# Reshaping a minibinder for a Clostridium ferritin-like protein

The binder covers a mostly helical surface of a ferritin-like domain-containing protein from Clostridium, where greasy side chains lie among charged and polar ones. The binder itself is a helical chain of 75 residues.

Target: MKNRNINDLNTLLKGEYMAIDKYDHYIKGIVNEQVKGELQNIQKMHKKQAENISTKIQQLGGNPLNGSGITGFISDIASNIRNEKDAQSILKGAIEGEKMGLDATTQILNNITDEDSKNLINGIINENRNALSALGSITNNSNNIQ

Starting binder: SIEKEIKKLIKEAKKLIKELKSKPIDEEIKDELKEIFGTDFLEDVVENSGVYSKIIIIMLKFVIFIAEEALEKLQ

The predicted pose of the binder on its target:
């Protein structure tokens, strides 16, 4: 049965919830509207990815995890930060976080045996690579605007 | 203080990474993972602990990364 694949997909789903909360923190801290808009677009991407993973888990007969746990603790920490609206620092953090997520997603793909789940995860990898490229472009443009 | 809580989280996460690299997930590790990731996560992941140590290490590094960003902004 597909219990191992369900566990792998739920691990990926937890990672998506962590990403969504990280972007929520960055979006609250940013003033630059162009950068904020791009961060919001990438957060929407992760929200859609989480929905698609949850649907796949249900199709396999599993129960998708809820988005709770670590994000509540991190959000409590973040709410006490006096925000510095440094777009470059936020973009650097977003790029590093996407790289970590891409690494974890790639390792999860290597465990997956279900073809429909492989196709979903490959799509997520491609979308995440596109997000990394967009973050890199914004970062370079912000440096050049100085 | 919030700064002390952040430093404690970083220290515990780094210790947990070292333990995961050196031994299989035991009951102490499970308790520490529950504190960081929540009980729902552990019910699904820890049952396959040998395969998931690498993935859990990546997730702990992500927690450390966010926590270190928060600490820098407090200082």
């Amino acid at each position: 049965m597909k219990n191992r694949n369900i566990n792998d997909l739920n691990t990926l789903l937890k990672g998506e919830y962590m990403a969504i909360d990280k972007y929520d923190h960055y979006i609250k801290g940013i003033v630059n509207e162009q950068v904020k808009g791009e961060l919001q677009n990438i957060q929407k991407m992760h929200k859609k990815q989480a929905e698609n993973i949850s649907t796949k888990i249900q199709q396999l007969g599993g129960n998708p995890l809820n988005g709770s746990g670590i994000t509540g603790f991190i959000s409590d920490i973040a709410s006490n930060i006096r925000n510095e609206k440094d777009a470059q620092s936020i973009l650097k953090g977003a790029i590093e976080g996407e790289k970590m997520g891409l690494d974890a997603t790639t390792q999860i793909l290597n465990n997956i045996t279900d073809e429909d789940s492989k196709n979903l995860i490959n799509g997520i990898i491609n979308e995440n690579r596109n997000a990394l490229s967009a973050l890199g472009s914004i970062t370079n443009n912000s440096n050049n605007i100085q | 203080s919030i700064e002390k809580e952040i430093k404690k989280l970083i220290k515990e996460a780094k210790k947990l990474i070292k333990e995961l690299k050196s031994k299989p997930i035991d009951e102490e590790i499970k308790d520490e993972l529950k504190e960081i990731f929540g009980t729902d996560f552990l019910e699904d992941v820890v049952e396959n602990s040998g395969v998931y140590s690498k993935i859990i290490i990546i997730m702990l590094k992500f927690v450390i990364f966010i926590a270190e960003e928060a600490l820098e902004k407090l200082q």

Structures and outcomes here are all computed, and none is measured in an assay. Each design adds swaps to the running best, initially the starting binder, and is compared with it.

## Design 1

I'm worried that I to D at position 2 and F to Y at position 41 might hurt predicted binding. Should I be?

No, binding is predicted to improve, and both swaps carry forward. In helix 1, D2 leaves the target's N80 and grazes its I77. The loop residue Y41 keeps the old ring's contacts with target T11 and K14. The binder's E5 and L9 also gain contact with target F73 and I74, respectively, so helix 1 may sit more snugly.

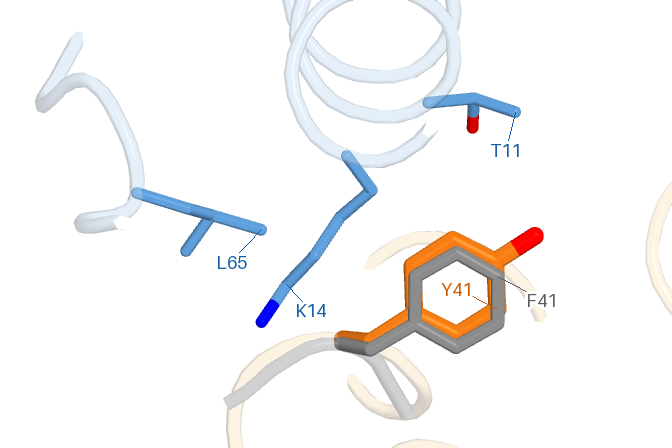
F to Y at position 41 near target T11, K14 and L65, with the old side chain gray, the new one orange and target residues blue. Here and below, any dashes link polar atoms that lie close in one sampled model; the text follows the consensus of the predictions, so the two can differ.

## Design 2

Would L to I at position 20 and I to Q at position 66 make predicted binding weaker or stronger?

Weaker, most likely, so neither is kept. The binder's L20 has no steady target contact, while its I66, in helix 3, rests against target I74. The variant cannot be placed reliably, leaving the responsible swap unclear.

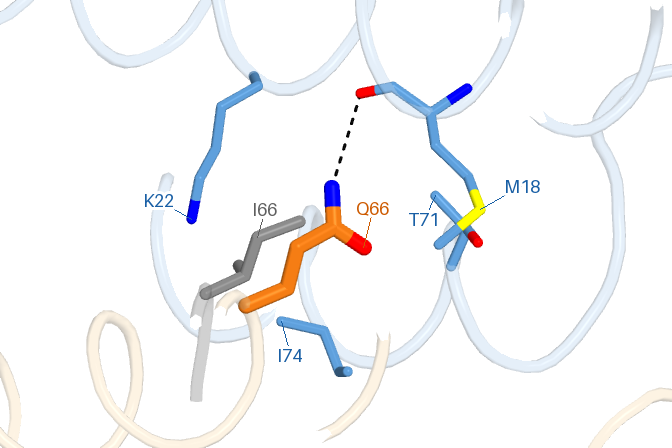
I to Q at position 66 near target M18, K22, T71 and I74.

## Design 3

If the binder carried F to V at position 62 and K to L at position 73, would predicted binding get stronger?

No, it is expected to stay about the same, and the running best stands. The smaller V62 still meets target M18 and M100 but loses K22 and G97. L73 adds target A78 and K85 to the lysine's contact with I81. These changes along helix 3 may offset each other.

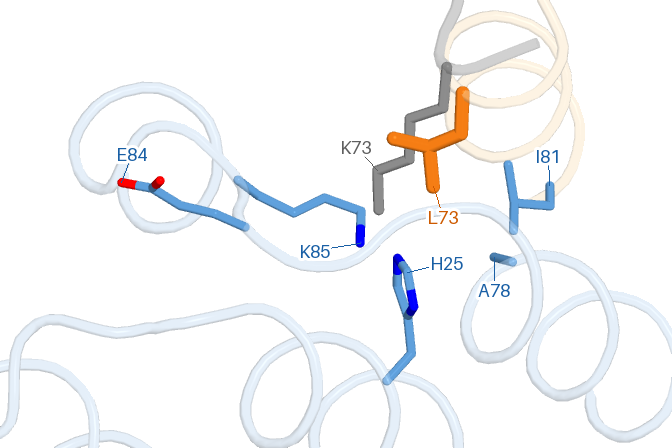
K to L at position 73 near target H25, A78, I81 and K85.

## Design 4

Should I worry about E to Q at position 5 and K to R at position 73?

No, predicted binding hardly changes, and neither is kept. Q5 loosens the glutamate's contact with target F73. R73 stays against target I81 and adds a hydrogen bond to H25, without any net benefit for the pair.

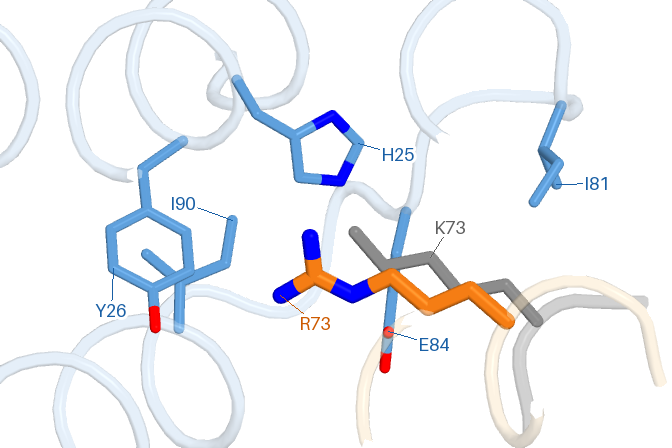
K to R at position 73 near target H25, Y26 and I81.

## Design 5

Is binding predicted to be weaker or stronger with F to W at position 65 and E to V at position 69?

Much weaker, most likely, and both are dropped. The binder's F65 lies against target K22, G93, E96, G97 and M100, and its E69 hydrogen-bonds to target Y26. The variant has no dependable placement. Tryptophan may be too bulky here, and valine's side chain cannot make that hydrogen bond.

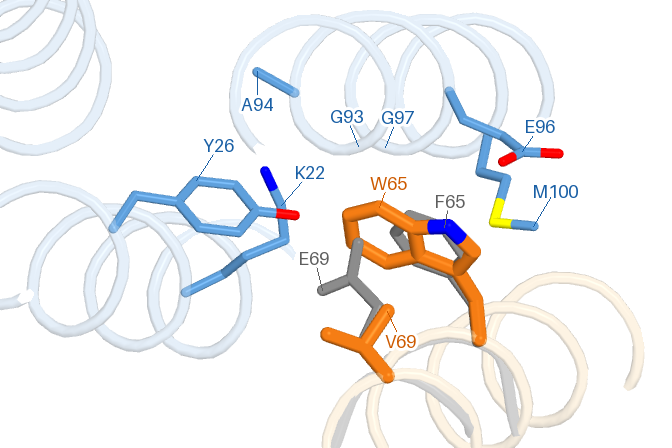
F to W at position 65 and E to V at position 69, overlaid on the earlier pose near target K22, Y26, E96 and M100.

## Design 6

Would I to L at position 6, L to I at position 9 and I to Q at position 66 strengthen predicted binding?

Yes, the modelled binding gets stronger, and all three carry forward. L6 adds target I74 to its contact with I77, and I9 adds target I70 alongside F73 and I74, covering more of this greasy patch. Q66 stays against target I74 and hydrogen-bonds to the backbone of T71. Glutamine also appears in design 2, so its effect may depend on the accompanying swaps, or position 20 may explain that loss.

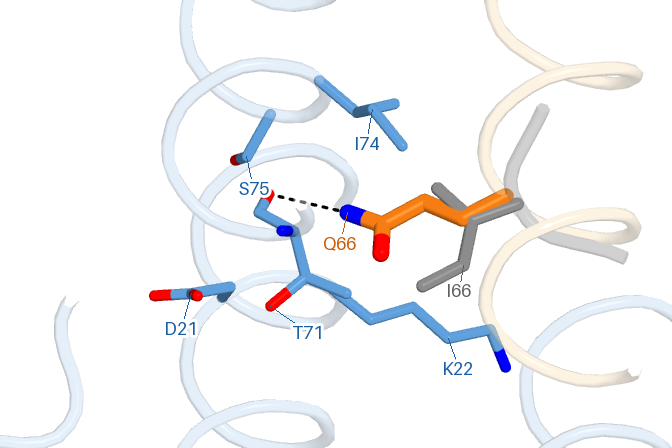
I to Q at position 66 near target K22, T71 and I74.

## Design 7

Could F to K at position 62 and Q to K at position 66 be cause for concern?

Yes, binding is predicted to worsen sharply, and both are discarded. They remove the ring lying against target M18, K22, G97 and M100, and the glutamine bonded to target T71. No reliable pose emerges, but positive charges plausibly fit badly beside those methionines and the target's own K22.

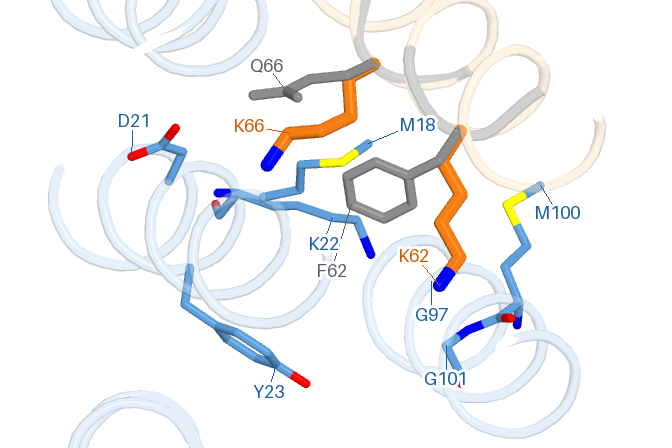
Q to K at position 66 and F to K at position 62, overlaid on the earlier pose near target M18, K22 and M100.

## Design 8

With I to Q at position 55 and L to I at position 74, is predicted binding weaker or stronger?

Far weaker, most likely, so neither stays. In helix 3, Q55 keeps target I108 but trades Q107 for T11 and a hydrogen bond to D8. The binder's I74 meets target I81, as the leucine does. Elsewhere, hydrogen bonds to target T11 and T71 vanish, suggesting that a polar residue at 55 may unsettle the wider fit.

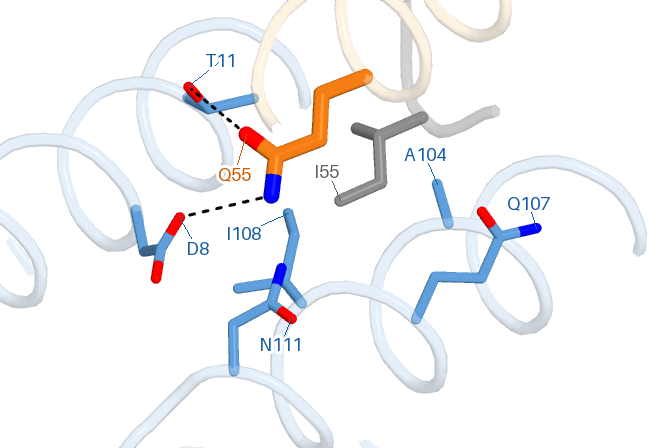
I to Q at position 55 near target D8, T11, Q107 and I108.

## Design 9

If the binder carried V to K at position 51 and F to L at position 65, would predicted binding get stronger?

Yes, it is expected to, and both carry forward. V51 only brushes target Q107, whereas the longer K51 reaches target N111, though near the like-charged R4. The binder's L65 keeps target E96 and M100 while losing K22 and G93. The contacts do not clearly explain the gain.

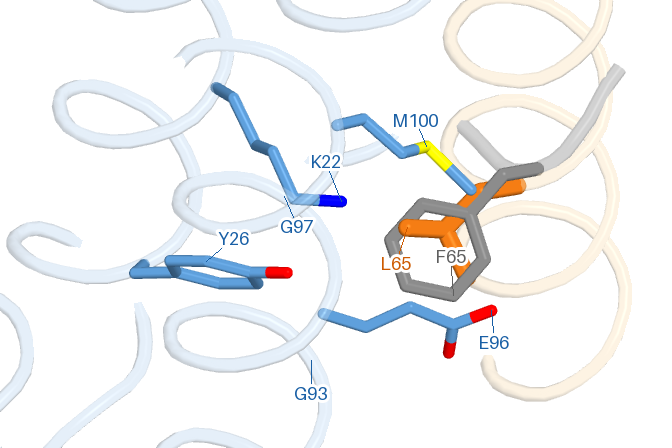
F to L at position 65 near target K22, G93, E96 and M100.

## Design 10

I'm worried about D to N at position 40 and Y to W at position 52. Should I be?

Yes, binding is predicted to weaken, and both are dropped. In the loop, N40 loses the aspartate's contact with target L65. W52 leans on target D8 and T11 but lacks tyrosine's hydrogen bond to D8, which extra ring surface may not replace.

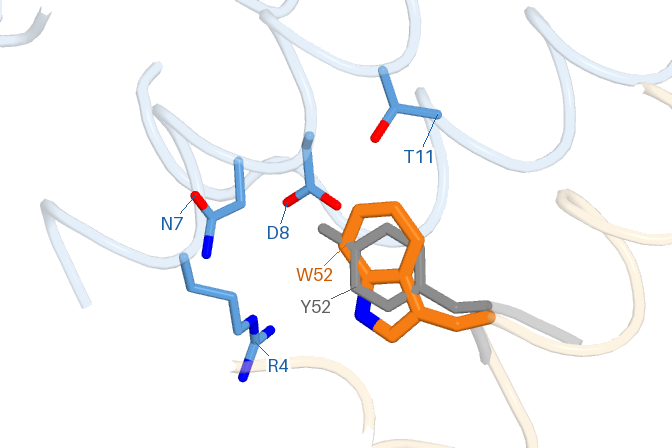
Y to W at position 52 near target N7, D8 and T11.

## Design 11

Would D to N at position 2 and Y to K at position 41 make predicted binding weaker or stronger?

Much weaker, most likely, and the running best stands. The binder's D2 touches target I77, and its Y41 lies against target T11, K14 and L65. The variant's position is uncertain, but replacing a ring with a positive charge near K14 is a plausible cause.

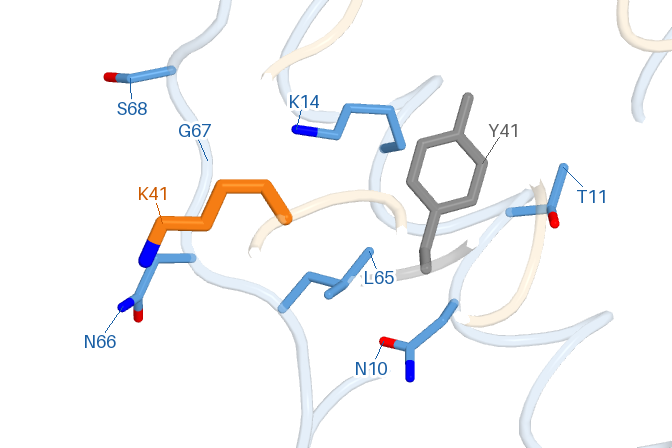
Y to K at position 41, overlaid on the earlier pose near target T11, K14 and L65.

## Design 12

Would E to M at position 5 and D to Q at position 44 strengthen predicted binding?

No, it is expected to stay about level, and neither is kept. M5 meets target F73 just as glutamate does, so a greasier side chain seems to add little. In the loop, Q44 loosens the contact with target N7.

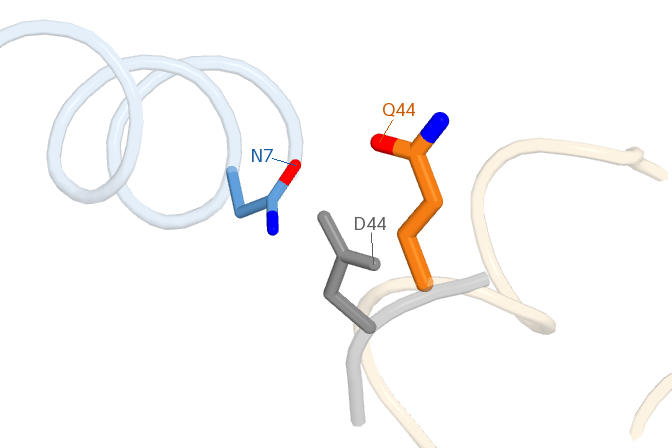
D to Q at position 44 near target N7.

## Design 13

Should I worry about A to V at position 70 and K to L at position 73?

No, binding is predicted to improve, and both carry forward. A70 only skims the target, whereas V70 nestles against its H25, I74, I77 and A78. L73 keeps target I81 and K85 but gives up H25 and hydrogen bonds to A78 and N83. Valine may be filling spare room, though neither swap is tested alone.

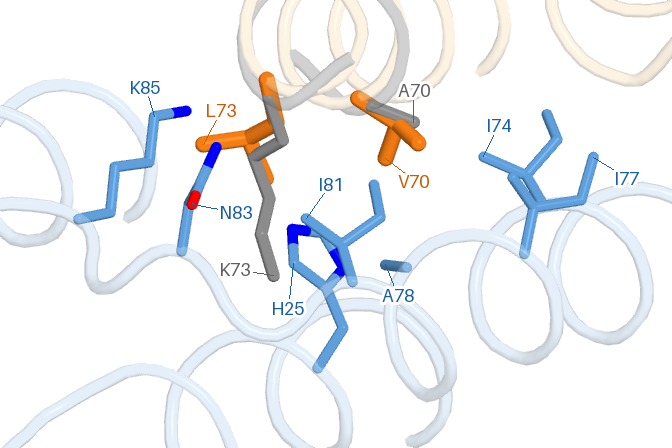
K to L at position 73 and A to V at position 70 near target H25, I74, A78 and I81.

## Design 14

Is predicted binding weaker or stronger with Y to F at position 41 and V to I at position 45?

Probably neither, and the running best stays. F41 retains target T11 but loses N10, K14 and L65, the last now met by the binder's D40. Position 45 has no lasting target contact with either residue. The tyrosine's hydroxyl seems dispensable.

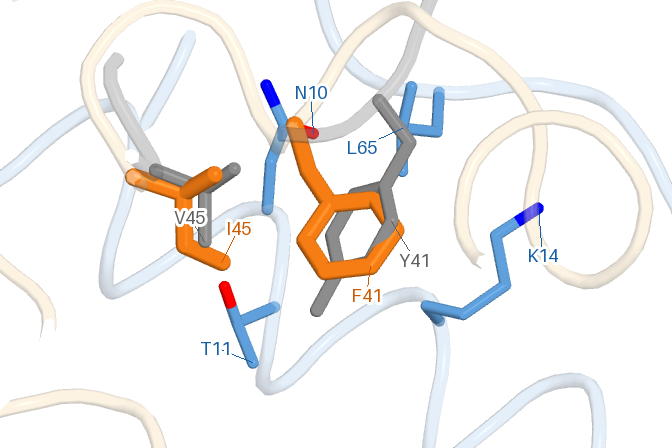
Y to F at position 41 and V to I at position 45, with target N10, T11, K14 and L65.

## Design 15

If the binder carried E to K at position 19, F to L at position 37 and Y to F at position 41, would predicted binding get stronger?

No, it is expected to stay much the same, and none is kept. Position 19 remains off the interface. In helix 2, L37 loses target M18 but preserves the hydrogen bond to target K14, which comes from the binder's backbone. F41 keeps the tyrosine's contacts this time, again suggesting that either ring serves.

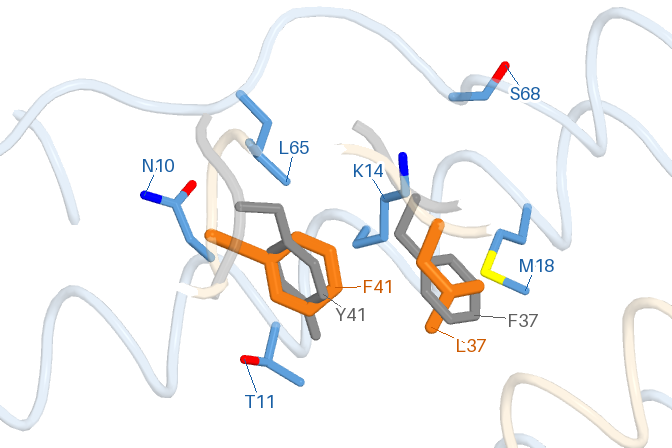
Y to F at position 41 and F to L at position 37 near target T11, K14 and M18.

## Design 16

Could I to V at position 55, A to L at position 67 and V to F at position 70 be cause for concern?

Yes, binding is predicted to worsen, and all are dropped. V55 keeps target Q107 and I108, while L67 loses alanine's faint touch on target I74. F70 gains target I81 but loses I74 and I77. Helix 1 also sheds contacts, so the added bulk may push it away.

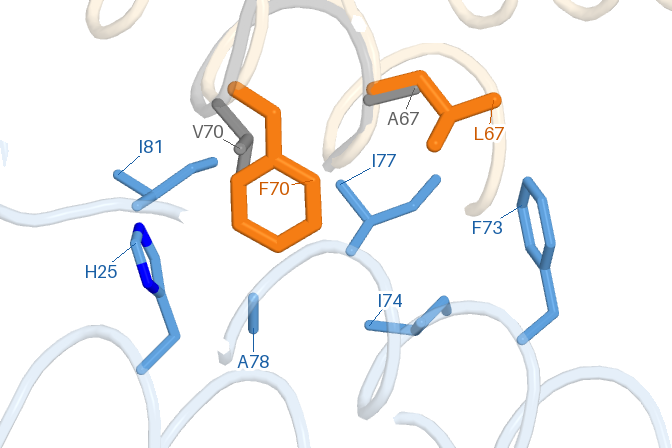
V to F at position 70 and A to L at position 67 near target H25, I74, I77 and I81.

## Design 17

Would D to K at position 2, V to M at position 70 and L to V at position 73 make predicted binding weaker or stronger?

Weaker, most likely, so none is kept. K2 only grazes target I77 and N80, while V73 adds target N83 to I81 and K85. M70, like phenylalanine, loses target I74 and I77, hinting that compact valine fits this spot better.

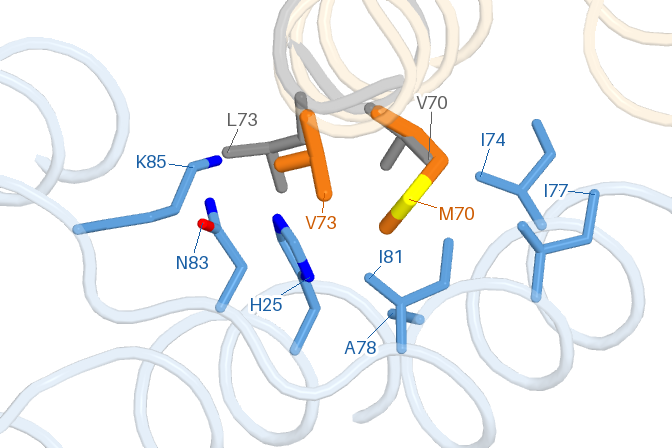
V to M at position 70 and L to V at position 73 near target H25, I74, I77 and I81.

## Design 18

Would Y to K at position 41 and I to Y at position 58 strengthen predicted binding?

No, it is expected to weaken greatly, and both are discarded. K41 keeps target L65 but loses N10, T11 and K14. In helix 3, Y58 keeps target D103 and A104 but loses M100. Lysine at 41 again accompanies a large loss, making it the likelier cause.

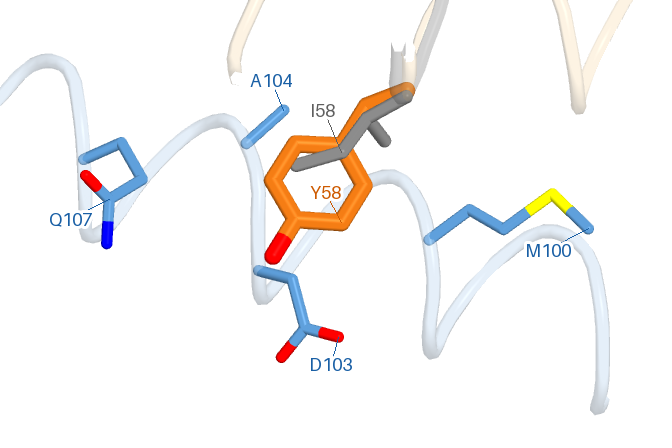
I to Y at position 58 near target M100, D103 and A104.

## What this target wants

The overall best is design 13, which includes the swaps from designs 1, 6 and 9 and is predicted to bind far better than the start.

Final binder: SDEKELKKIIKEAKKLIKELKSKPIDEEIKDELKEIFGTDYLEDVVENSGKYSKIIIIMLKFVILQAEEVLELLQ

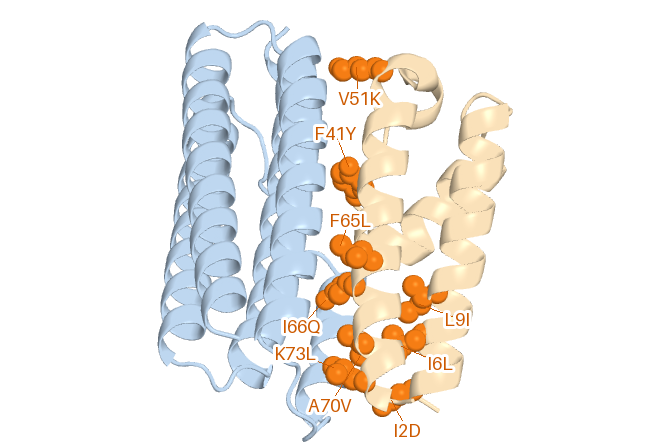
The final complex, with the target pale blue, the binder pale orange and side chains that differ from the start as orange spheres.

Because swaps come in groups, single-position preferences are inferences. The predictions favor greasy side chains of modest size against the target's I70, F73, I74 and I77, supplied by the binder's L6, I9 and V70. Along helix 3, they favor nonpolar residues at 55, 58, 62 and 65, facing target I108, A104, M18 and M100, and leucine at 73 against target I81. Loop position 41 suits an aromatic ring near target T11 and K14.

Polar contacts complete the modelled interface. The binder's Y52 hydrogen-bonds to target D8, its Q66 to the backbone of T71, and its E69 to Y26. In the final model, binder K51 and E69 also form salt bridges with target D8 and K22.

The predictions argue against lysine at 41 or at 62 and 66 together, glutamine at 55, tryptophan at 52 or 65, and phenylalanine or methionine in place of valine at 70.